The target is a VapC family toxin from a cyanobacterial type II toxin-antitoxin system. The site was a mostly helical surface with adjoining loops, mixing hydrophobic and charged side chains, and the binder was a 66-residue, two-helix miniprotein. All structures and binding effects described here were computed, and none was measured.

Target sequence: MIGKDRQALVRVETLYLETSILGYLTARSTPNPIVTANIEVTKEWWRSRRSAFEIYVSRAVLNEVSRGDAEMAALRLDFIRGFRLLGIDRSVEELAARFLLETNLPPKAEIDALHIATATVHRMNYLLTWNCKHIANATIGRKLRQISLDLGYELPIICTPYELLAE

Starting binder: QSRLEQLEEEAEDRLRAARRAFYDALDDDDDDDDDDDEEELLQLQEDFIKAVKERKKIKRALRKLQ

Backbone model:
Amino acid sequence: MIGKDRQALVRVETLYLETSILGYLTARSTPNPIVTANIEVTKEWWRSRRSAFEIYVSRAVLNEVSRGDAEMAALRLDFIRGFRLLGIDRSVEELAARFLLETNLPPKAEIDALHIATATVHRMNYLLTWNCKHIANATIGRKLRQISLDLGYELPIICTPYELLAE
Amino acid sequence: QSRLEQLEEEAEDRLRAARRAFYDALDDDDDDDDDDDEEELLQLQEDFIKAVKERKKIKRALRKLQ
């Protein structure tokens, strides 16, 4: 199909949208100036840069954004309408278990490890997140990369919206 | 007002049912990720969003009477 061949010549970078981004997109005003700046940067990226990426989520993201207050959950779900879902198969679960075991992530970070593994197994170019405790964390990032390489994967570029603003 | 309160209760029941159906679909075996499951999940997501919006409309109407 000729359309397929032309699309293969134009590469659109792929991005896994992790749950915390949707929290920031729907966040209300706060007196905390650091959180306010992060909210503004997130909304700016969404408005001006998201069309540069092919954006994916997973069932884990759907599960997390659908929790809590029903109106806020519906608002978060609205943002990701029509995004494609990455599957969470045995390969994803195996890699997530390796991440938990070998990076000393606490058991409560199981879903966070699942996000990293999903993006990694499906070979996403980027993982966009505000979870700097368990995902965008430089102290474990080197180990995450090595574990991924040992299993034949390449860890996505794990970043925040600050790093993906234009230019 | 009593009629609107009954409608609000009915909307809450529909929202609860739609949310439960969505959660049940999310908890299905993730190793069986075929296209039919994704299509069903998207429809259940739409149903949940719609039920929330319908409840919100009724709650707004009740506030205007108070």

Initially, the binder's first helix ran past target R59, L62, S66 and G68, while its second covered target A70 through R81 and reached L85. Each mutant was built on, and compared with, the best design so far, which I'll call the working design.

With V52A, the binder was predicted to bind more avidly. The valine had rested against target A70, E71 and A74, whereas alanine only grazed A70 and A74. Binder L15 picked up target A70, and binder F48 lost target A73. A smaller side chain may have let the helices settle better here. This became the working design.

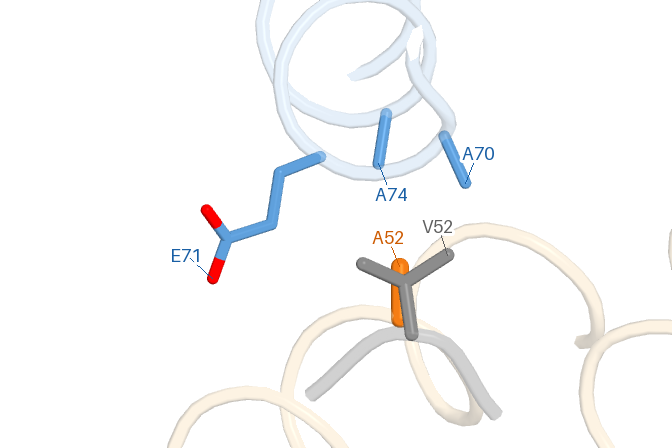
V52A near target A70, E71 and A74, with the old side chain gray, the new one orange and target residues blue. The close-ups each come from a single predicted structure, whose polar contacts are dashed; the discussion ignores those that don't recur across predictions.

The K56R variant was expected to bind about equally. Arginine kept the lysine's contact with target E71 and added a salt bridge, but exposed ion pairs often earn little because water competes for both partners. K56 stayed.

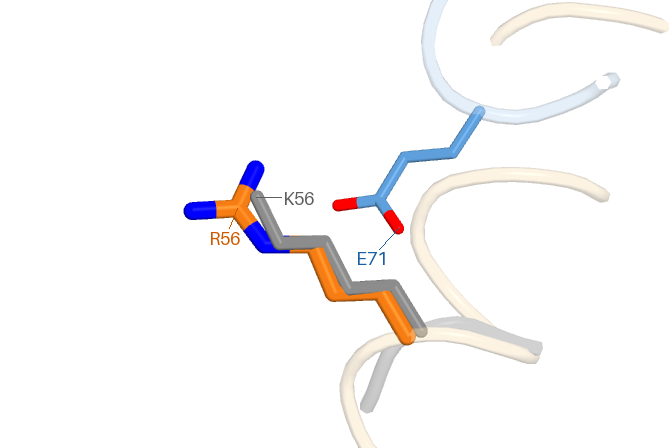
K56R beside target E71.

Per the model, D29N+D30A+D33E left recognition of the target intact. None of the three aspartates had a lasting contact in the working design. N29 now leaned on target R59 and E33 brushed it, while A30 stayed clear. The set was not kept.

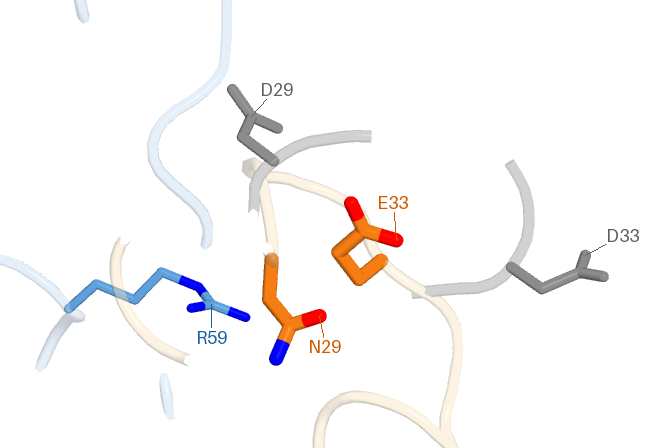
D29N and D33E near target R59, with the old binder laid onto the new pose.

Upon L41P+E46A+A52T, the complex was predicted to form far less readily, and no reliable pose emerged. Binder L41 had touched target L62, and binder E46 had paired with target R81. A proline inside the second helix could also have distorted it, though the three effects can't be separated.

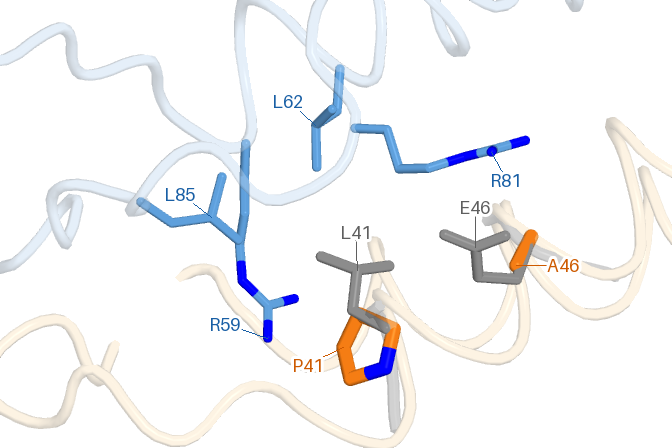
L41P and E46A near target R59, L62, R81 and L85, with the variant laid onto the earlier pose.

The D30A+D33E+L44A variant was expected to gain a great deal of affinity, and it became the working design. None of these positions held the target before or after. Elsewhere, binder F48 regained target A73, and binder Y23 lost its packing against target S66. The contacts don't explain a gain this large. The earlier set sharing D30A+D33E was neutral, so adding L44A or retaining D29 may have mattered.

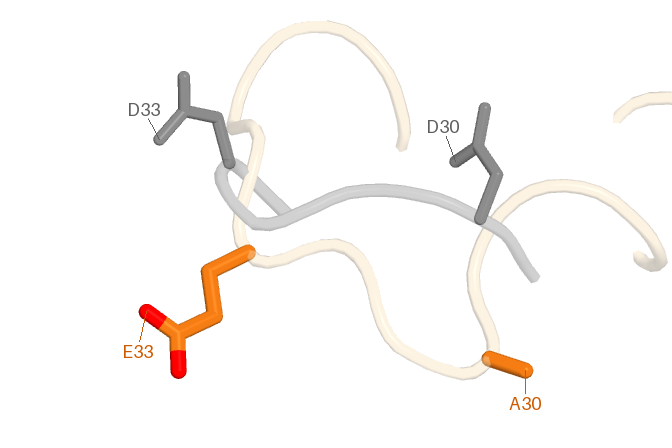
D30A and D33E, with the old binder laid onto the new pose and no target residue close enough to draw.

With L15H+R19F+R55S, the binder was predicted to bind much less avidly, and the model could not place it with confidence. Binder R19 had hydrogen-bonded to the backbone of target S66 and G68, which phenylalanine's side chain cannot do. L15H also put a polar ring where leucine had met target A70, while binder R55 had been only a marginal contact.

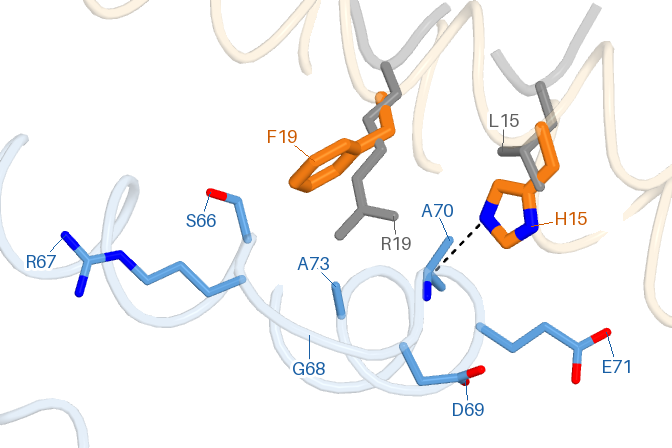
R19F and L15H beside target S66 through E71 and A73.

The R19L+D27P+K59R variant was computed to bind far worse, again without a trustworthy pose. Binder D27 and K59 had contributed little direct contact. Losing R19's hydrogen bonds was one plausible cause, and a proline in the first helix was another.

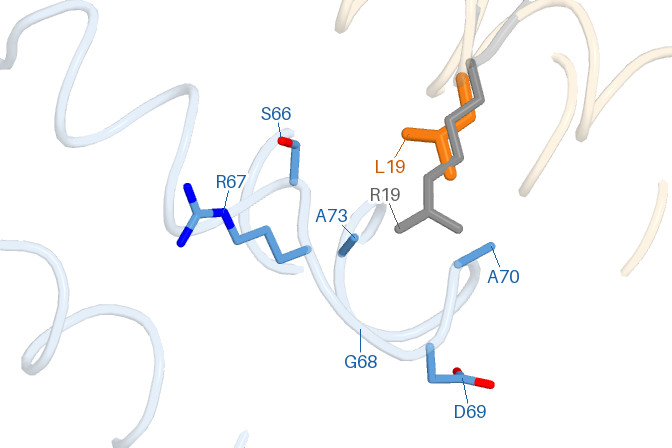
R19L beside target S66 through A70 and A73.

Per the model, E38Q+Q45R+E46D enhanced recognition, and all three were carried forward. Binder Q38 reached target L85, where the glutamate had made no stable contact. Binder R45 lay along target L77 and R81 and bonded to the backbone of R81 instead of L77, despite bringing two positive charges together. Binder D46 preserved the salt bridge to target R81, and binder F22 gained target L62. No single mutation could be credited.

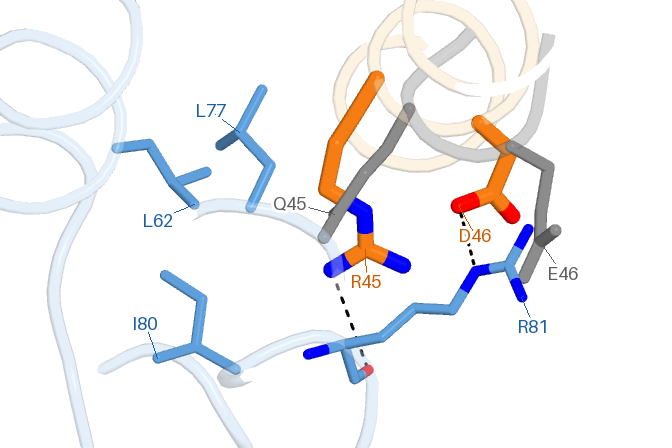
Q45R and E46D with target L62, L77, I80 and R81.

Upon Q38S+L41F+L42E, the modelled complex formed less readily. Binder Q38 and L42 had both covered target L85, and neither the short serine nor the charged glutamate did so. F41 touched target L62 and L85, but binder F22 lost L62. The ring apparently did not make up for the lost cover.

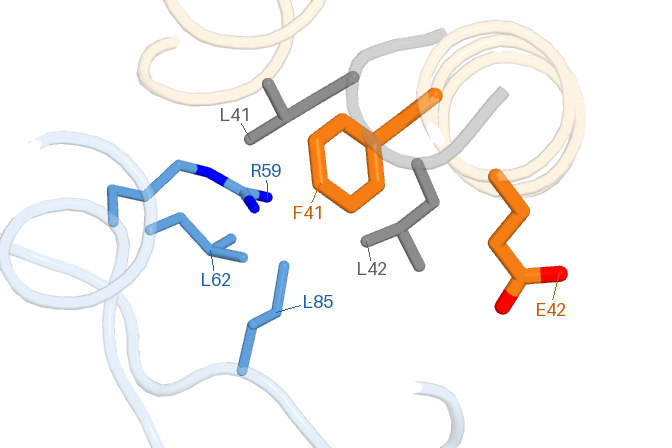
L41F and L42E with target R59, L62 and L85.

The Q1M+D34S+D37T variant was predicted to gain affinity and became the working design. None of these positions engaged the target in either form. However, binder D29 formed a salt bridge with target R59 and binder A30 moved against it, while binder R45 lost its backbone hydrogen bond. Removing two charges from the very acidic stretch linking the helices may have let it settle differently.

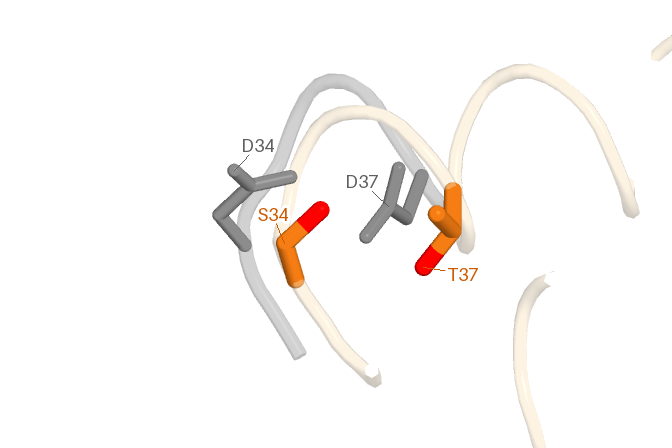
D37T and D34S, with no target residue close enough to draw.

With D46L+R55L+K56I, the binder was expected to bind much less avidly. Leucine at binder position 46 gave up the salt bridge and scarcely reached target R81. Binder L55 and I56 both met target E71, offering a carboxylate only hydrocarbon where there had been positive charge. That mismatch, or the lost bridge, plausibly outweighed the new packing elsewhere.

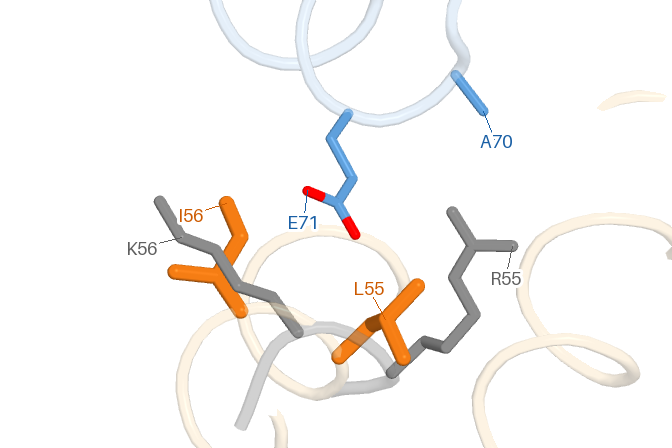
K56I and R55L beside target A70 and E71.

The L41E+R45Q+I49E variant was predicted to bind far worse, and its placement was unresolved. Binder L41 had covered target L62, and binder I49 had sat among target L77, D78 and R81. Glutamates there would put charge against two leucines and close to an aspartate, a likely poor fit.

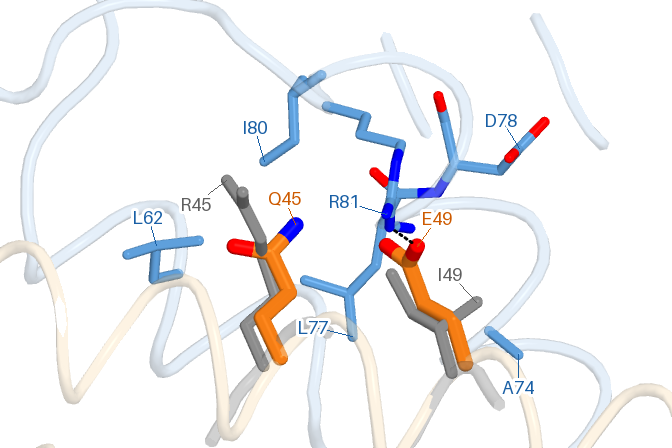
I49E and R45Q with target L62, A74, L77, D78, I80 and R81.

Per the model, Y23H+D29E+K53M left recognition about where it was, so it was not adopted. Binder H23, like the tyrosine, hydrogen-bonded to target S66. Binder E29 lost the salt bridge to target R59, and binder M53 traded the bridge to target D78 for contact with A74. Binder E33 also gained target I88. Either those bridges were dispensable or the new contacts offset them.

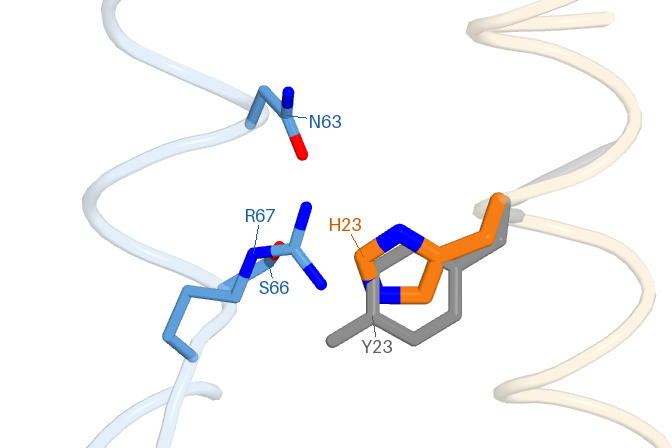
Y23H beside target N63, S66 and R67.

Upon R19E+R45L+I49Q, the complex was predicted to form far less readily, with no dependable pose. Glutamate at binder position 19 could not donate hydrogen bonds to the backbone of target S66 and G68. Glutamine at 49 also replaced a hydrophobic contact with target L77 by a polar group. Either could have been costly.

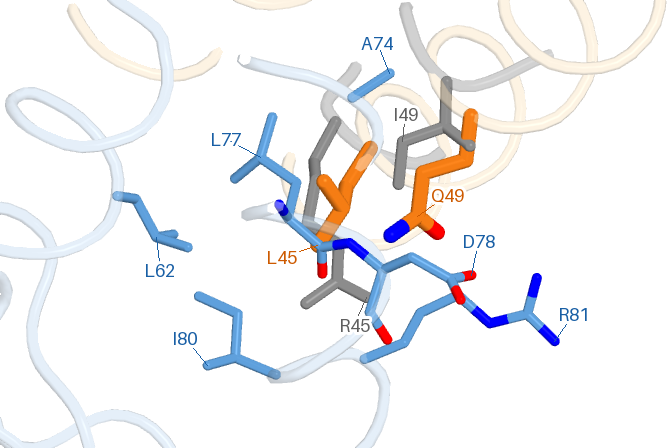
I49Q and R45L with target L62, A74, L77, D78, I80 and R81.

The R19S+L41Y+K53P variant was expected to lose much of its affinity, and no convincing pose was found. Serine was presumably too short to replace arginine at target S66 and G68. Tyrosine added bulk by target L62, and proline both removed the bridge to target D78 and risked bending the second helix.

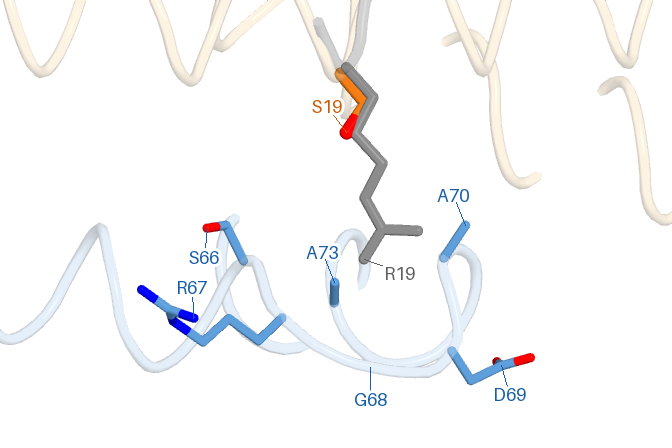
R19S beside target S66 through A70 and A73.

With A30S, the binder was predicted to bind less avidly. Alanine had nestled against target R59, but serine did not. Binder D29 lost R59 too, and binder F22 lost target L62, although binder D32 picked up target R59 and I88. Alanine favors helices more than serine does, so it may have steadied the end of the first helix.

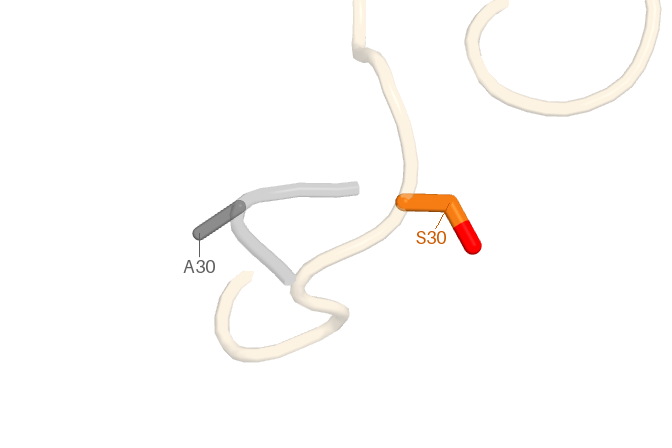
A30S, with the old binder laid onto the new pose and no target residue close enough to draw.

The R45A variant was computed to bind about equally, and R45 was retained. Alanine gave up the contacts with target L77 and R81, but also removed the like charge next to R81, and these effects may have cancelled. This suggests that losing the arginine did not by itself sink the earlier mutants containing R45Q or R45L.

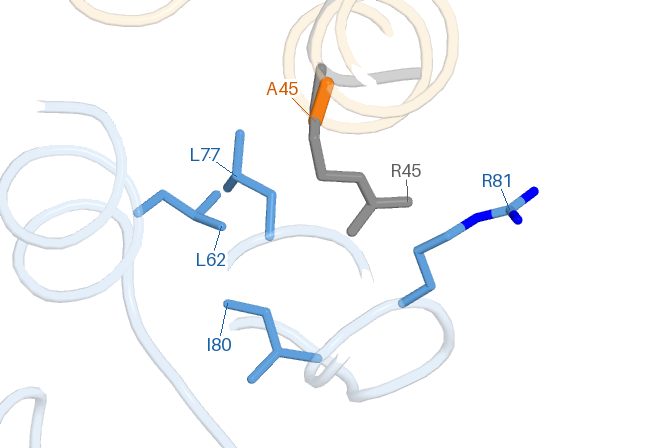
R45A with target L62, L77, I80 and R81.

Per the model, R45K+D46H+K53I severely impaired recognition. Binder K45 still touched target L77 and bonded to the backbone of R81, but H46 and I53 lost the salt bridges to target R81 and D78. Binder I49 also slipped off R81. Since positions 45 and 53 had tolerated other replacements, losing D46 was my main suspect, though it was never changed alone.

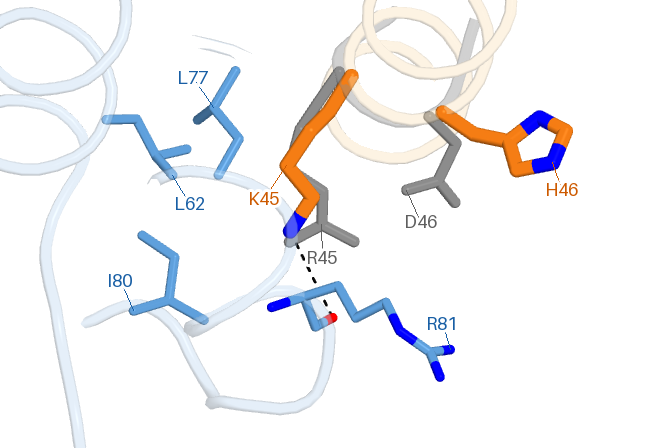
R45K and D46H with target L62, L77, I80 and R81.

The best design overall was the one reached with Q1M+D34S+D37T, which also carried V52A, D30A+D33E+L44A and E38Q+Q45R+E46D. It was predicted to bind far better than the start, with a confidently modelled interface.

Final binder: MSRLEQLEEEAEDRLRAARRAFYDALDDDADDESDDTQEELLQARDDFIKAAKERKKIKRALRKLQ

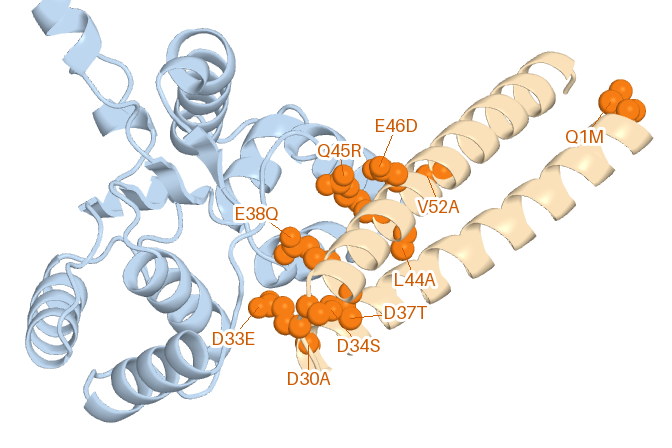
The final complex, with the target pale blue, the binder pale orange and side chains differing from the start as orange spheres.

For this target, the predictions favored arginine at binder position 19, donating hydrogen bonds to the backbone of target S66 and G68. They favored hydrophobic side chains at binder F22, L41, L42, F48 and I49, together covering target L62, A73, L77 and L85, and an acid at binder position 46 facing target R81. Every mutant that replaced R19, L41 or I49, or removed that acid, fared worse, although each carried other mutations too.

Single mutations supported alanine over valine at binder position 52, by target A70 and A74, and over serine at 30, by target R59. Binder position 45 accepted arginine or alanine, and 56 either lysine or arginine. The predictions argued against helical prolines, charges facing the target's leucines, and hydrophobic replacements for the residues facing its charged side chains when several were made together. Some of the gains came from positions with no direct contact, so the binder's acidic linking stretch also deserved attention.